# Fitting a minibinder to an amidase enhancer

A phenylalanine on a loop of the amidase enhancer from a Veillonellaceae bacterium marked this site, and all three helices of the starting 73-residue minibinder touched it. Every structure and binding outcome here was computed, and none was measured in an assay.

Target sequence: MTRGEIATYQGKAINSWFHASAGGITAMAKEGLDYKKEEPPYIKSVQSPDDLAPDDVKNWTVTFTKAEIMDVLAKQGQKVGSIDSFAIGNKGPSGRATTFVINNDISVSAPEMRLGLGSTELKSMLLDKVEVKGETVVFTGKGYGHGVGMSQWGANKMATEGKRPEDIVAHYFKDVIIEKRWQ

Starting binder: MSEEEKRKLKVREKMLRIYRILWSSIKEEEGEDWDDDPGPPGEQIINFREFFEKVYGPEHSDFYELFIKIFEN

Here is the predicted structure of the unmutated complex.
Amino acid sequence: MTRGEIATYQGKAINSWFHASAGGITAMAKEGLDYKKEEPPYIKSVQSPDDLAPDDVKNWTVTFTKAEIMDVLAKQGQKVGSIDSFAIGNKGPSGRATTFVINNDISVSAPEMRLGLGSTELKSMLLDKVEVKGETVVFTGKGYGHGVGMSQWGANKMATEGKRPEDIVAHYFKDVIIEKRWQ
Amino acid sequence: MSEEEKRKLKVREKMLRIYRILWSSIKEEEGEDWDDDPGPPGEQIINFREFFEKVYGPEHSDFYELFIKIFEN
């Protein structure tokens, strides 16, 4: 039986999540993934050197119609007759939105709204601004992906600076080492 | 090959090793709840393609193909 190298915490394999860009700071698992279990002890929120990411990943703006948002809400069991306000509700430790509040009343999961609206368009929940403009809602933010674990652009920057894979893994995951499995 | 090309290949090798390690770790871990970001480590296959095209260029398409095979096996 052949074993490759794996990342471990106290001898056990980890949920080694990664994403395109953290927008400068990584997320805790509950915050970025709406993770339902206890926060894994090896997940941490750290600064990430994502400055080599493309401009439209570092800073982006996307617009959705109120109709598109209402369709997503309906599919999630939330029927609203109008969108009069749409704001960030709660934030997590990295500053990512964890909820949106609609009409000062309905609270919905921000990660679930991201997936429902399209994760390649609404690139992250690390938002600078959410604004209702006429019949649209405009999102401005940073990064691309859920933000948990390793940033691909951050890791690439560290690799260009001469960091070893072991150093990069230790930067993004707490108390995690690379183990070589043997038979 | 130029010094720049040598440096890019070293970065490529480091990143391949990291991706293999992270993917192998997920396959061994018995977690059941990554439904919110389905698929191999990371968000979506599209993100991997965009990343590889920006970092390595289209001339390294074999690197992208090798990367995808890590997640398929």

That residue was target Phe18. Binder helix 1 lay across it and the target's Met150, Pro165 and Ile168, while helix 2 reached target Arg114, Gln152 and Trp153. Each mutant was made from the current lead, initially the starting binder.

## 1. Arg17→Leu + Leu22→Val + Glu32→Leu

My read on Arg17→Leu + Leu22→Val + Glu32→Leu was a probable loss in predicted affinity. In helix 1, Leu17 still rested on target Pro165 but could not replace arginine's salt bridges to target Glu5 and Glu166. Val22 kept leucine's partners, and loop position 32 had no lasting contact either way. The lost charge pairs were a likely cause, although the replacements were not separated. The current lead stayed.

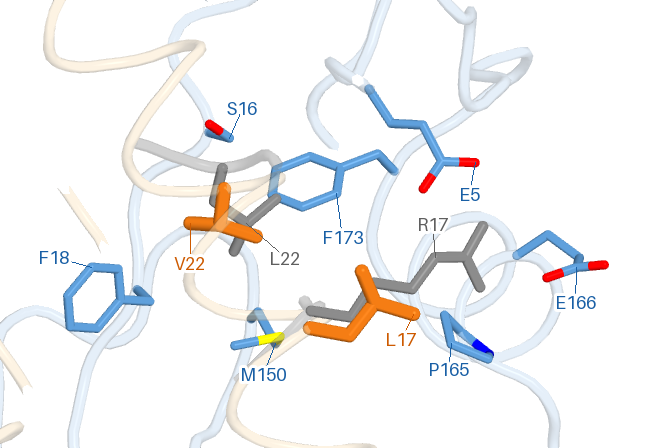
Leu22→Val and Arg17→Leu, with old side chains gray, new ones orange, and target residues including Glu5, Phe18 and Glu166 blue. In every panel, a dashed line is a polar contact in that particular model; the text follows the consensus of the predictions, so the two can differ.

## 2. Lys14→Glu + Phe48→Tyr + Glu50→Asp

The Lys14→Glu + Phe48→Tyr + Glu50→Asp mutant was about level with the current lead in modelled binding. Position 14 in helix 1 kept target Pro165 but lost target Ala159 and a hydrogen bond to the target's Lys163 backbone. In helix 2, Tyr48 packed as phenylalanine had, and Asp50 gave up a marginal contact with target Tyr144. These losses seemed tolerable, but nothing was carried forward.

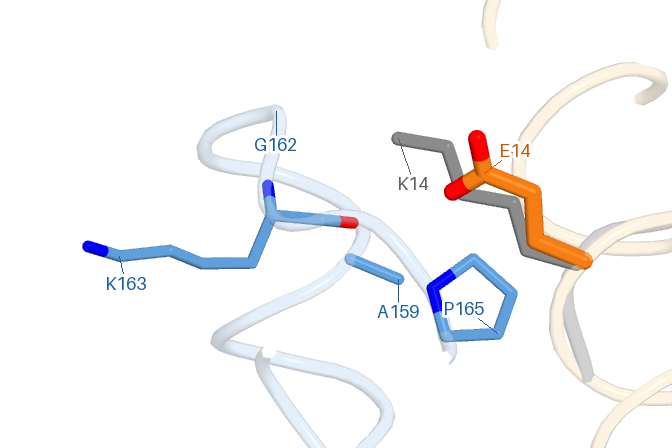
Lys14→Glu beside target Ala159, Lys163 and Pro165.

## 3. Tyr19→His

According to the prediction, Tyr19→His bound better than the current lead. This helix 1 position kept its packing on target Phe18 and its hydrogen bond to target Gln152, while leaving target Met150. Binder Trp23, Glu30 and Glu43 gained contacts with target Phe18, Asn15 and Ser119, respectively. A smaller ring that could still hydrogen-bond may have let its neighbours settle closer. This mutant became the current lead.

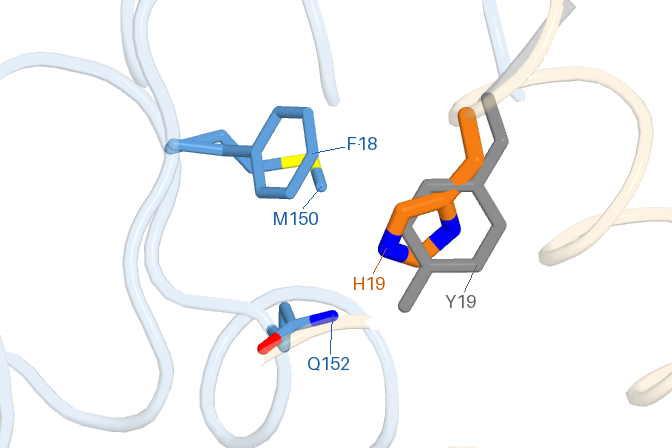
Tyr19→His with target Phe18, Met150 and Gln152.

## 4. Ile26→Phe + Glu50→Leu

Compared with the current lead, the binder carrying Ile26→Phe + Glu50→Leu lost predicted affinity. In helix 1, Phe26 reached target Trp17, but binder Trp23 and Gln44 lost contacts with target Phe18. Leu50 still touched target Tyr144, without glutamate's hydrogen bond. Either the bulky ring or the missing polar group could have been responsible, and neither replacement was kept.

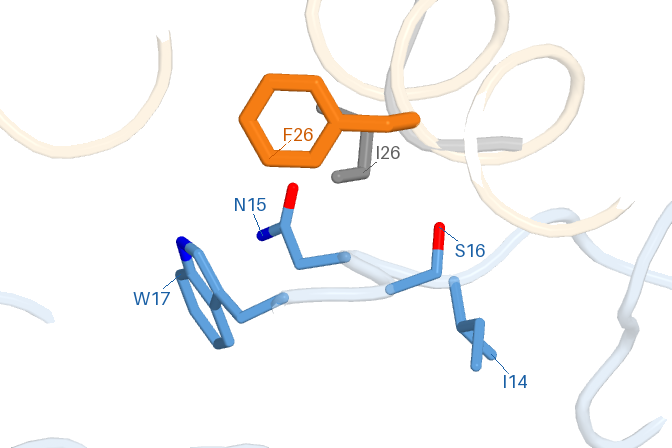
Ile26→Phe against target Asn15, Ser16 and Trp17.

## 5. Arg20→Lys

With Arg20→Lys, the binder was expected to bind about as tightly. Arginine in helix 1 had leaned on target Thr2, which lysine only grazed. With the positive charge preserved, that packing appeared to matter little. The current lead retained arginine.

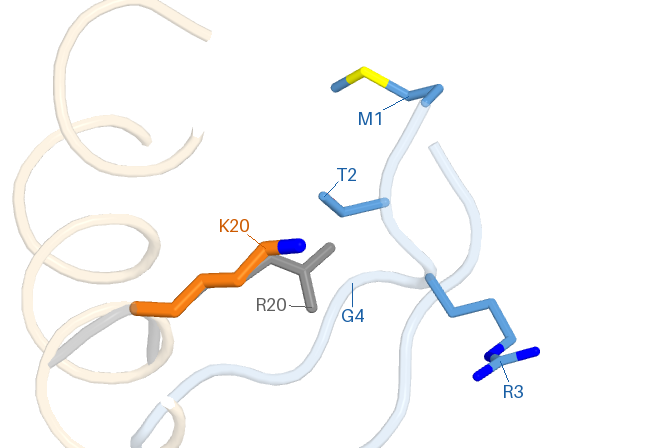
Arg20→Lys near target Met1, Thr2, Arg3 and Gly4.

## 6. Asn47→Lys

I read Asn47→Lys as a probable loss in computed affinity. Asparagine in helix 2 had packed against target Ala20 and hydrogen-bonded to its backbone. Lysine gave up both and put a positive charge near target Arg114, while binder Glu43 lost contacts with target Ser119, Gly145 and His146. Repulsion plausibly unsettled this region, and the replacement was dropped.

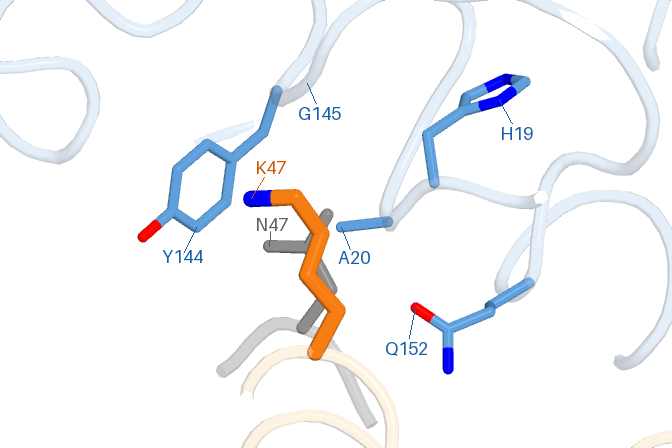
Asn47→Lys among target Ala20, Tyr144, Gly145 and Gln152.

## 7. Gln44→Met + Asn47→Ser + Phe48→Thr

The Gln44→Met + Asn47→Ser + Phe48→Thr mutant was predicted to be a stronger binder than the current lead. In helix 2, Met44 stayed against target Trp17 and Phe18 without glutamine's hydrogen bonds. Ser47 traded a hydrogen bond to target Ala20 for one to target Gln152. Thr48 also bonded to that glutamine, which phenylalanine had only brushed. Small hydroxyl side chains may have suited this polar spot, though no replacement could be credited alone. All three entered the current lead.

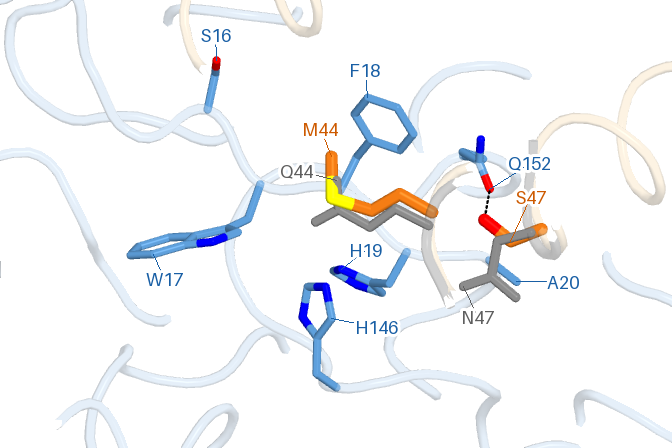
Gln44→Met and Asn47→Ser with target Trp17, Phe18, Ala20 and Gln152.

## 8. Ile18→Ala + Ser25→Leu + Phe71→Met

The prediction had Ile18→Ala + Ser25→Leu + Phe71→Met binding worse than the current lead. In helix 1, Ile18 had covered target Met150, Pro165 and Ile168, a nonpolar patch that alanine scarcely reached. Leu25 lost serine's packing and hydrogen bond at target Ala7. Position 71 in helix 3 had no stable contact before or after, so the helix 1 changes were the likelier causes. The mutant was set aside.

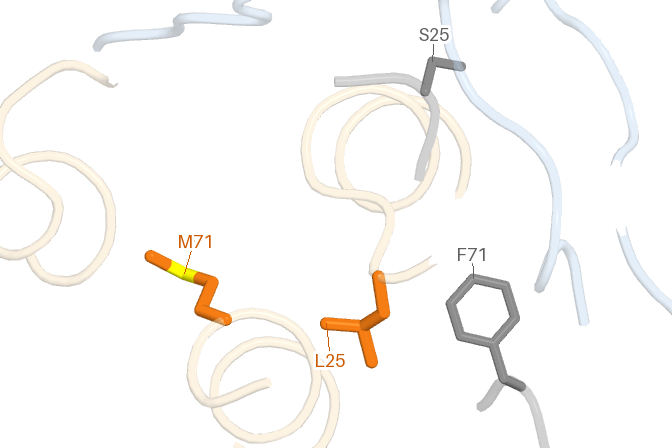
Ser25→Leu and Phe71→Met, with the old binder laid onto the new pose and no target residue close enough to draw.

## 9. Ser24→Asn + Ile26→Gln

Relative to the current lead, Ser24→Asn + Ile26→Gln showed a loss of modelled affinity. Asn24 in helix 1 gained a hydrogen bond to the backbone of target Glu5. However, Gln26 lost isoleucine's packing on target Asn15 and Trp17, and binder Glu30 also let go of that asparagine. The new bond apparently did not compensate, and the current lead stood.

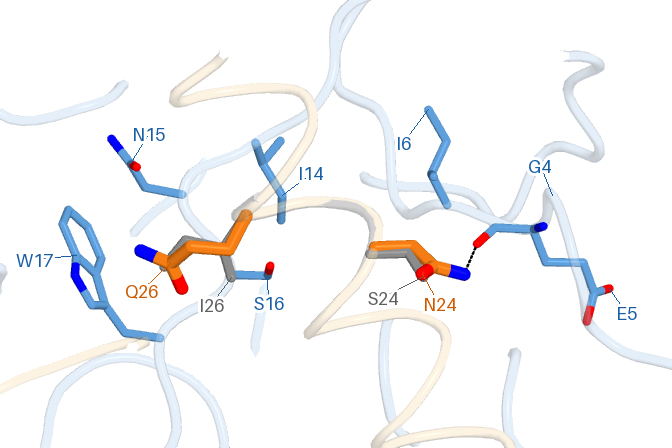
Ile26→Gln and Ser24→Asn near target Glu5, Asn15, Ser16 and Trp17.

## 10. Ile18→Glu

With Ile18→Glu, the binder was expected to bind far less tightly. No reliable pose emerged, so the new contacts could not be read. Isoleucine had sat on target Met150, Pro165 and Ile168, where a carboxylate would presumably shed water without finding a charged partner. Isoleucine was retained.

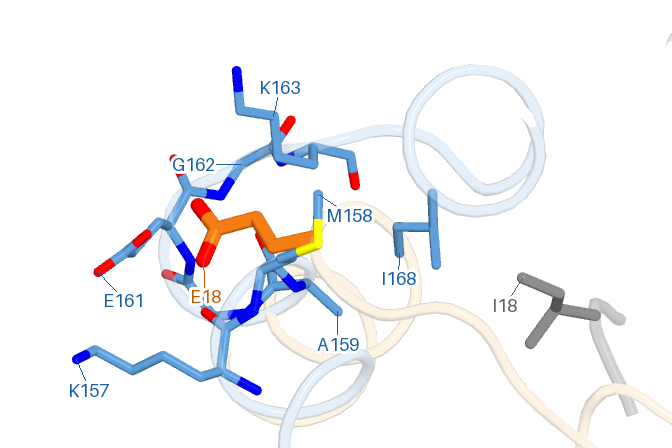
Ile18→Glu laid onto the earlier design's pose, near target Met158, Ala159, Lys163 and Ile168.

## 11. Ser25→Ile + Glu43→Tyr

My read on Ser25→Ile + Glu43→Tyr was a large loss in predicted affinity. Ile25 touched target Ser16 but lacked the hydroxyl that had bonded to the target's Ala7 backbone. In helix 2, Tyr43 lay against target Ser119 and His146, giving up the salt bridge to target Arg114. Packing seemed a poor substitute for these polar anchors, though their separate costs were unknown. Neither replacement was kept.

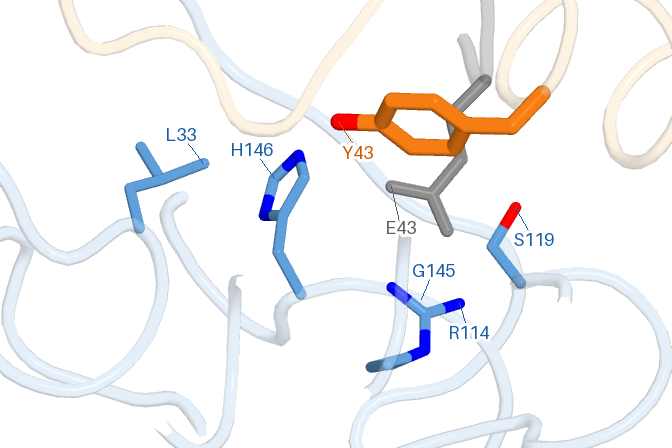
Glu43→Tyr with target Arg114, Ser119 and His146.

## 12. Glu29→Val + Val55→Ala

The Glu29→Val + Val55→Ala mutant was modelled as a stronger binder than the current lead. Late in helix 1, Val29 kept target Ala13 and Ile14 and added target Asn15, on which binder Glu30 no longer packed. In helix 2, Ala55 still met target Trp153. Valine may have suited the partly nonpolar loop better than glutamate, but neither change was tested alone. Both joined the current lead.

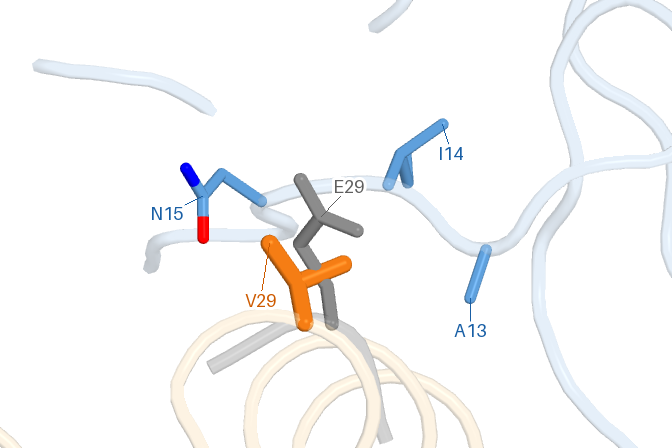
Glu29→Val against target Ala13, Ile14 and Asn15.

## 13. Ser24→Asn + Ile26→Gln

According to the prediction, Ser24→Asn + Ile26→Gln, repeated on this new background, bound worse than the current lead. Asn24 again bonded to target Glu5, and Gln26 now hydrogen-bonded to target Asn15 and Ser16. Yet it lost target Trp17, and binder Glu30 lost its bond to target Asn15. Hydrogen bonds that merely replace those to water often gain little, which may explain the result. The pair was dropped.

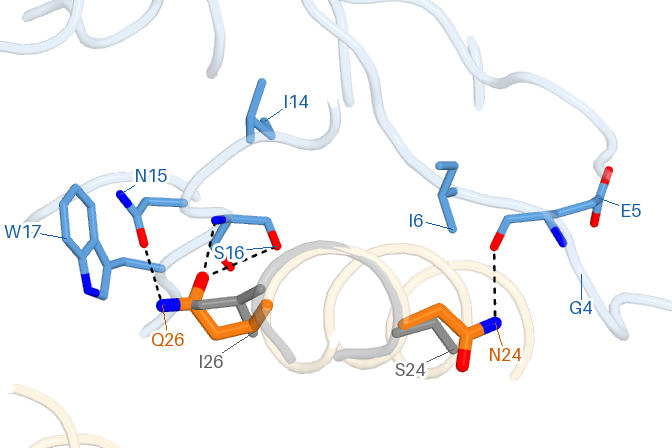
Ile26→Gln and Ser24→Asn beside target Glu5, Ile6, Asn15 and Ser16.

## 14. Lys54→Arg + Lys69→Glu

Against the current lead, the binder carrying Lys54→Arg + Lys69→Glu showed essentially no change in predicted affinity. Arg54 in helix 2 stayed on target Pro54 and Trp153 and added a salt bridge to target Asp56, perhaps too exposed to contribute much. Position 69 in helix 3 made no lasting contact either way. The current lead was unchanged.

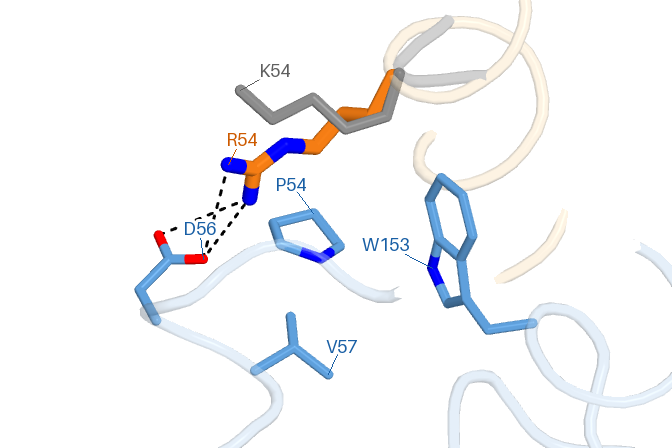
Lys54→Arg with target Pro54, Asp56 and Trp153.

## 15. Glu43→Asn

With Glu43→Asn, the binder was expected to bind less tightly. The shorter, neutral side chain lost both the salt bridge to target Arg114 and the packing on target Gly145. As a lone replacement, it supported the inference that this charge pair mattered. Glutamate stayed.

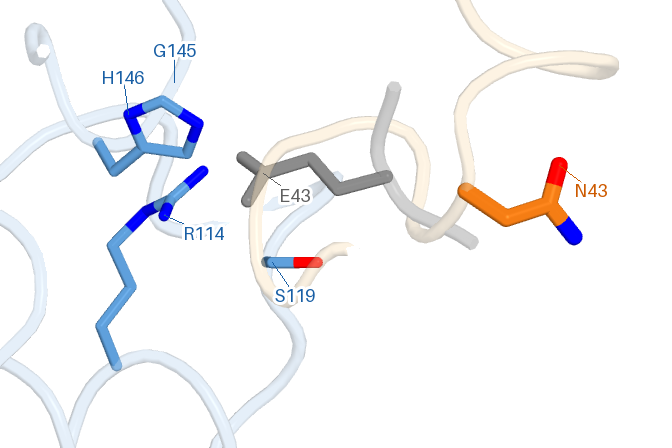
Glu43→Asn near target Arg114, Ser119, Gly145 and His146.

## What this target wants from a binder

The best design was mutant 12, carrying Tyr19→His + Glu29→Val + Gln44→Met + Asn47→Ser + Phe48→Thr + Val55→Ala. It was predicted to bind far better than the start, with a confidently modelled interface.

Final binder: MSEEEKRKLKVREKMLRIHRILWSSIKEVEGEDWDDDPGPPGEMIISTREFFEKAYGPEHSDFYELFIKIFEN

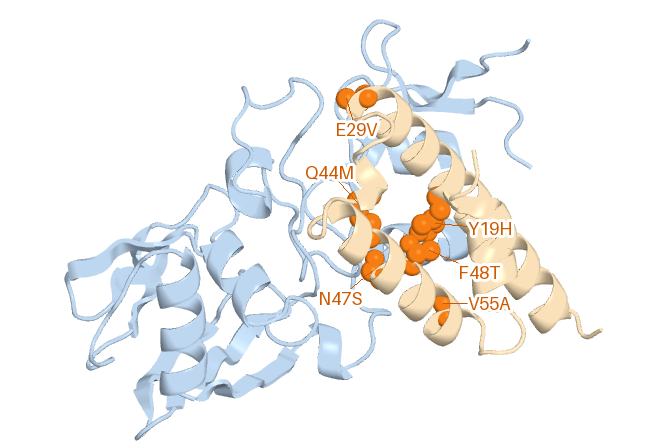
The final complex, with the target pale blue, the binder pale orange and side chains that differ from the start as orange spheres.

On helix 1, the predictions favored a substantial nonpolar side chain at position 18 against target Met150, Pro165 and Ile168, and histidine over tyrosine at 19 beside target Phe18 and Gln152. On helix 2, they favored glutamate at 43 facing target Arg114.

Grouped replacements gave less certain support for Arg17 between target Glu5 and Glu166, Ser25 at the target's Ala7 backbone, and branched nonpolar residues at 26 and 29 along the target's Ala13–Trp17 loop. They also favored small hydroxyl side chains at 47 and 48 around target Gln152, alongside binder Met44 and Ala55.

The predictions argued against a negative charge at binder position 18, a positive charge at 47, and trading established packing or polar anchors for new contacts. An added hydrogen bond or salt bridge did not by itself ensure better predicted binding.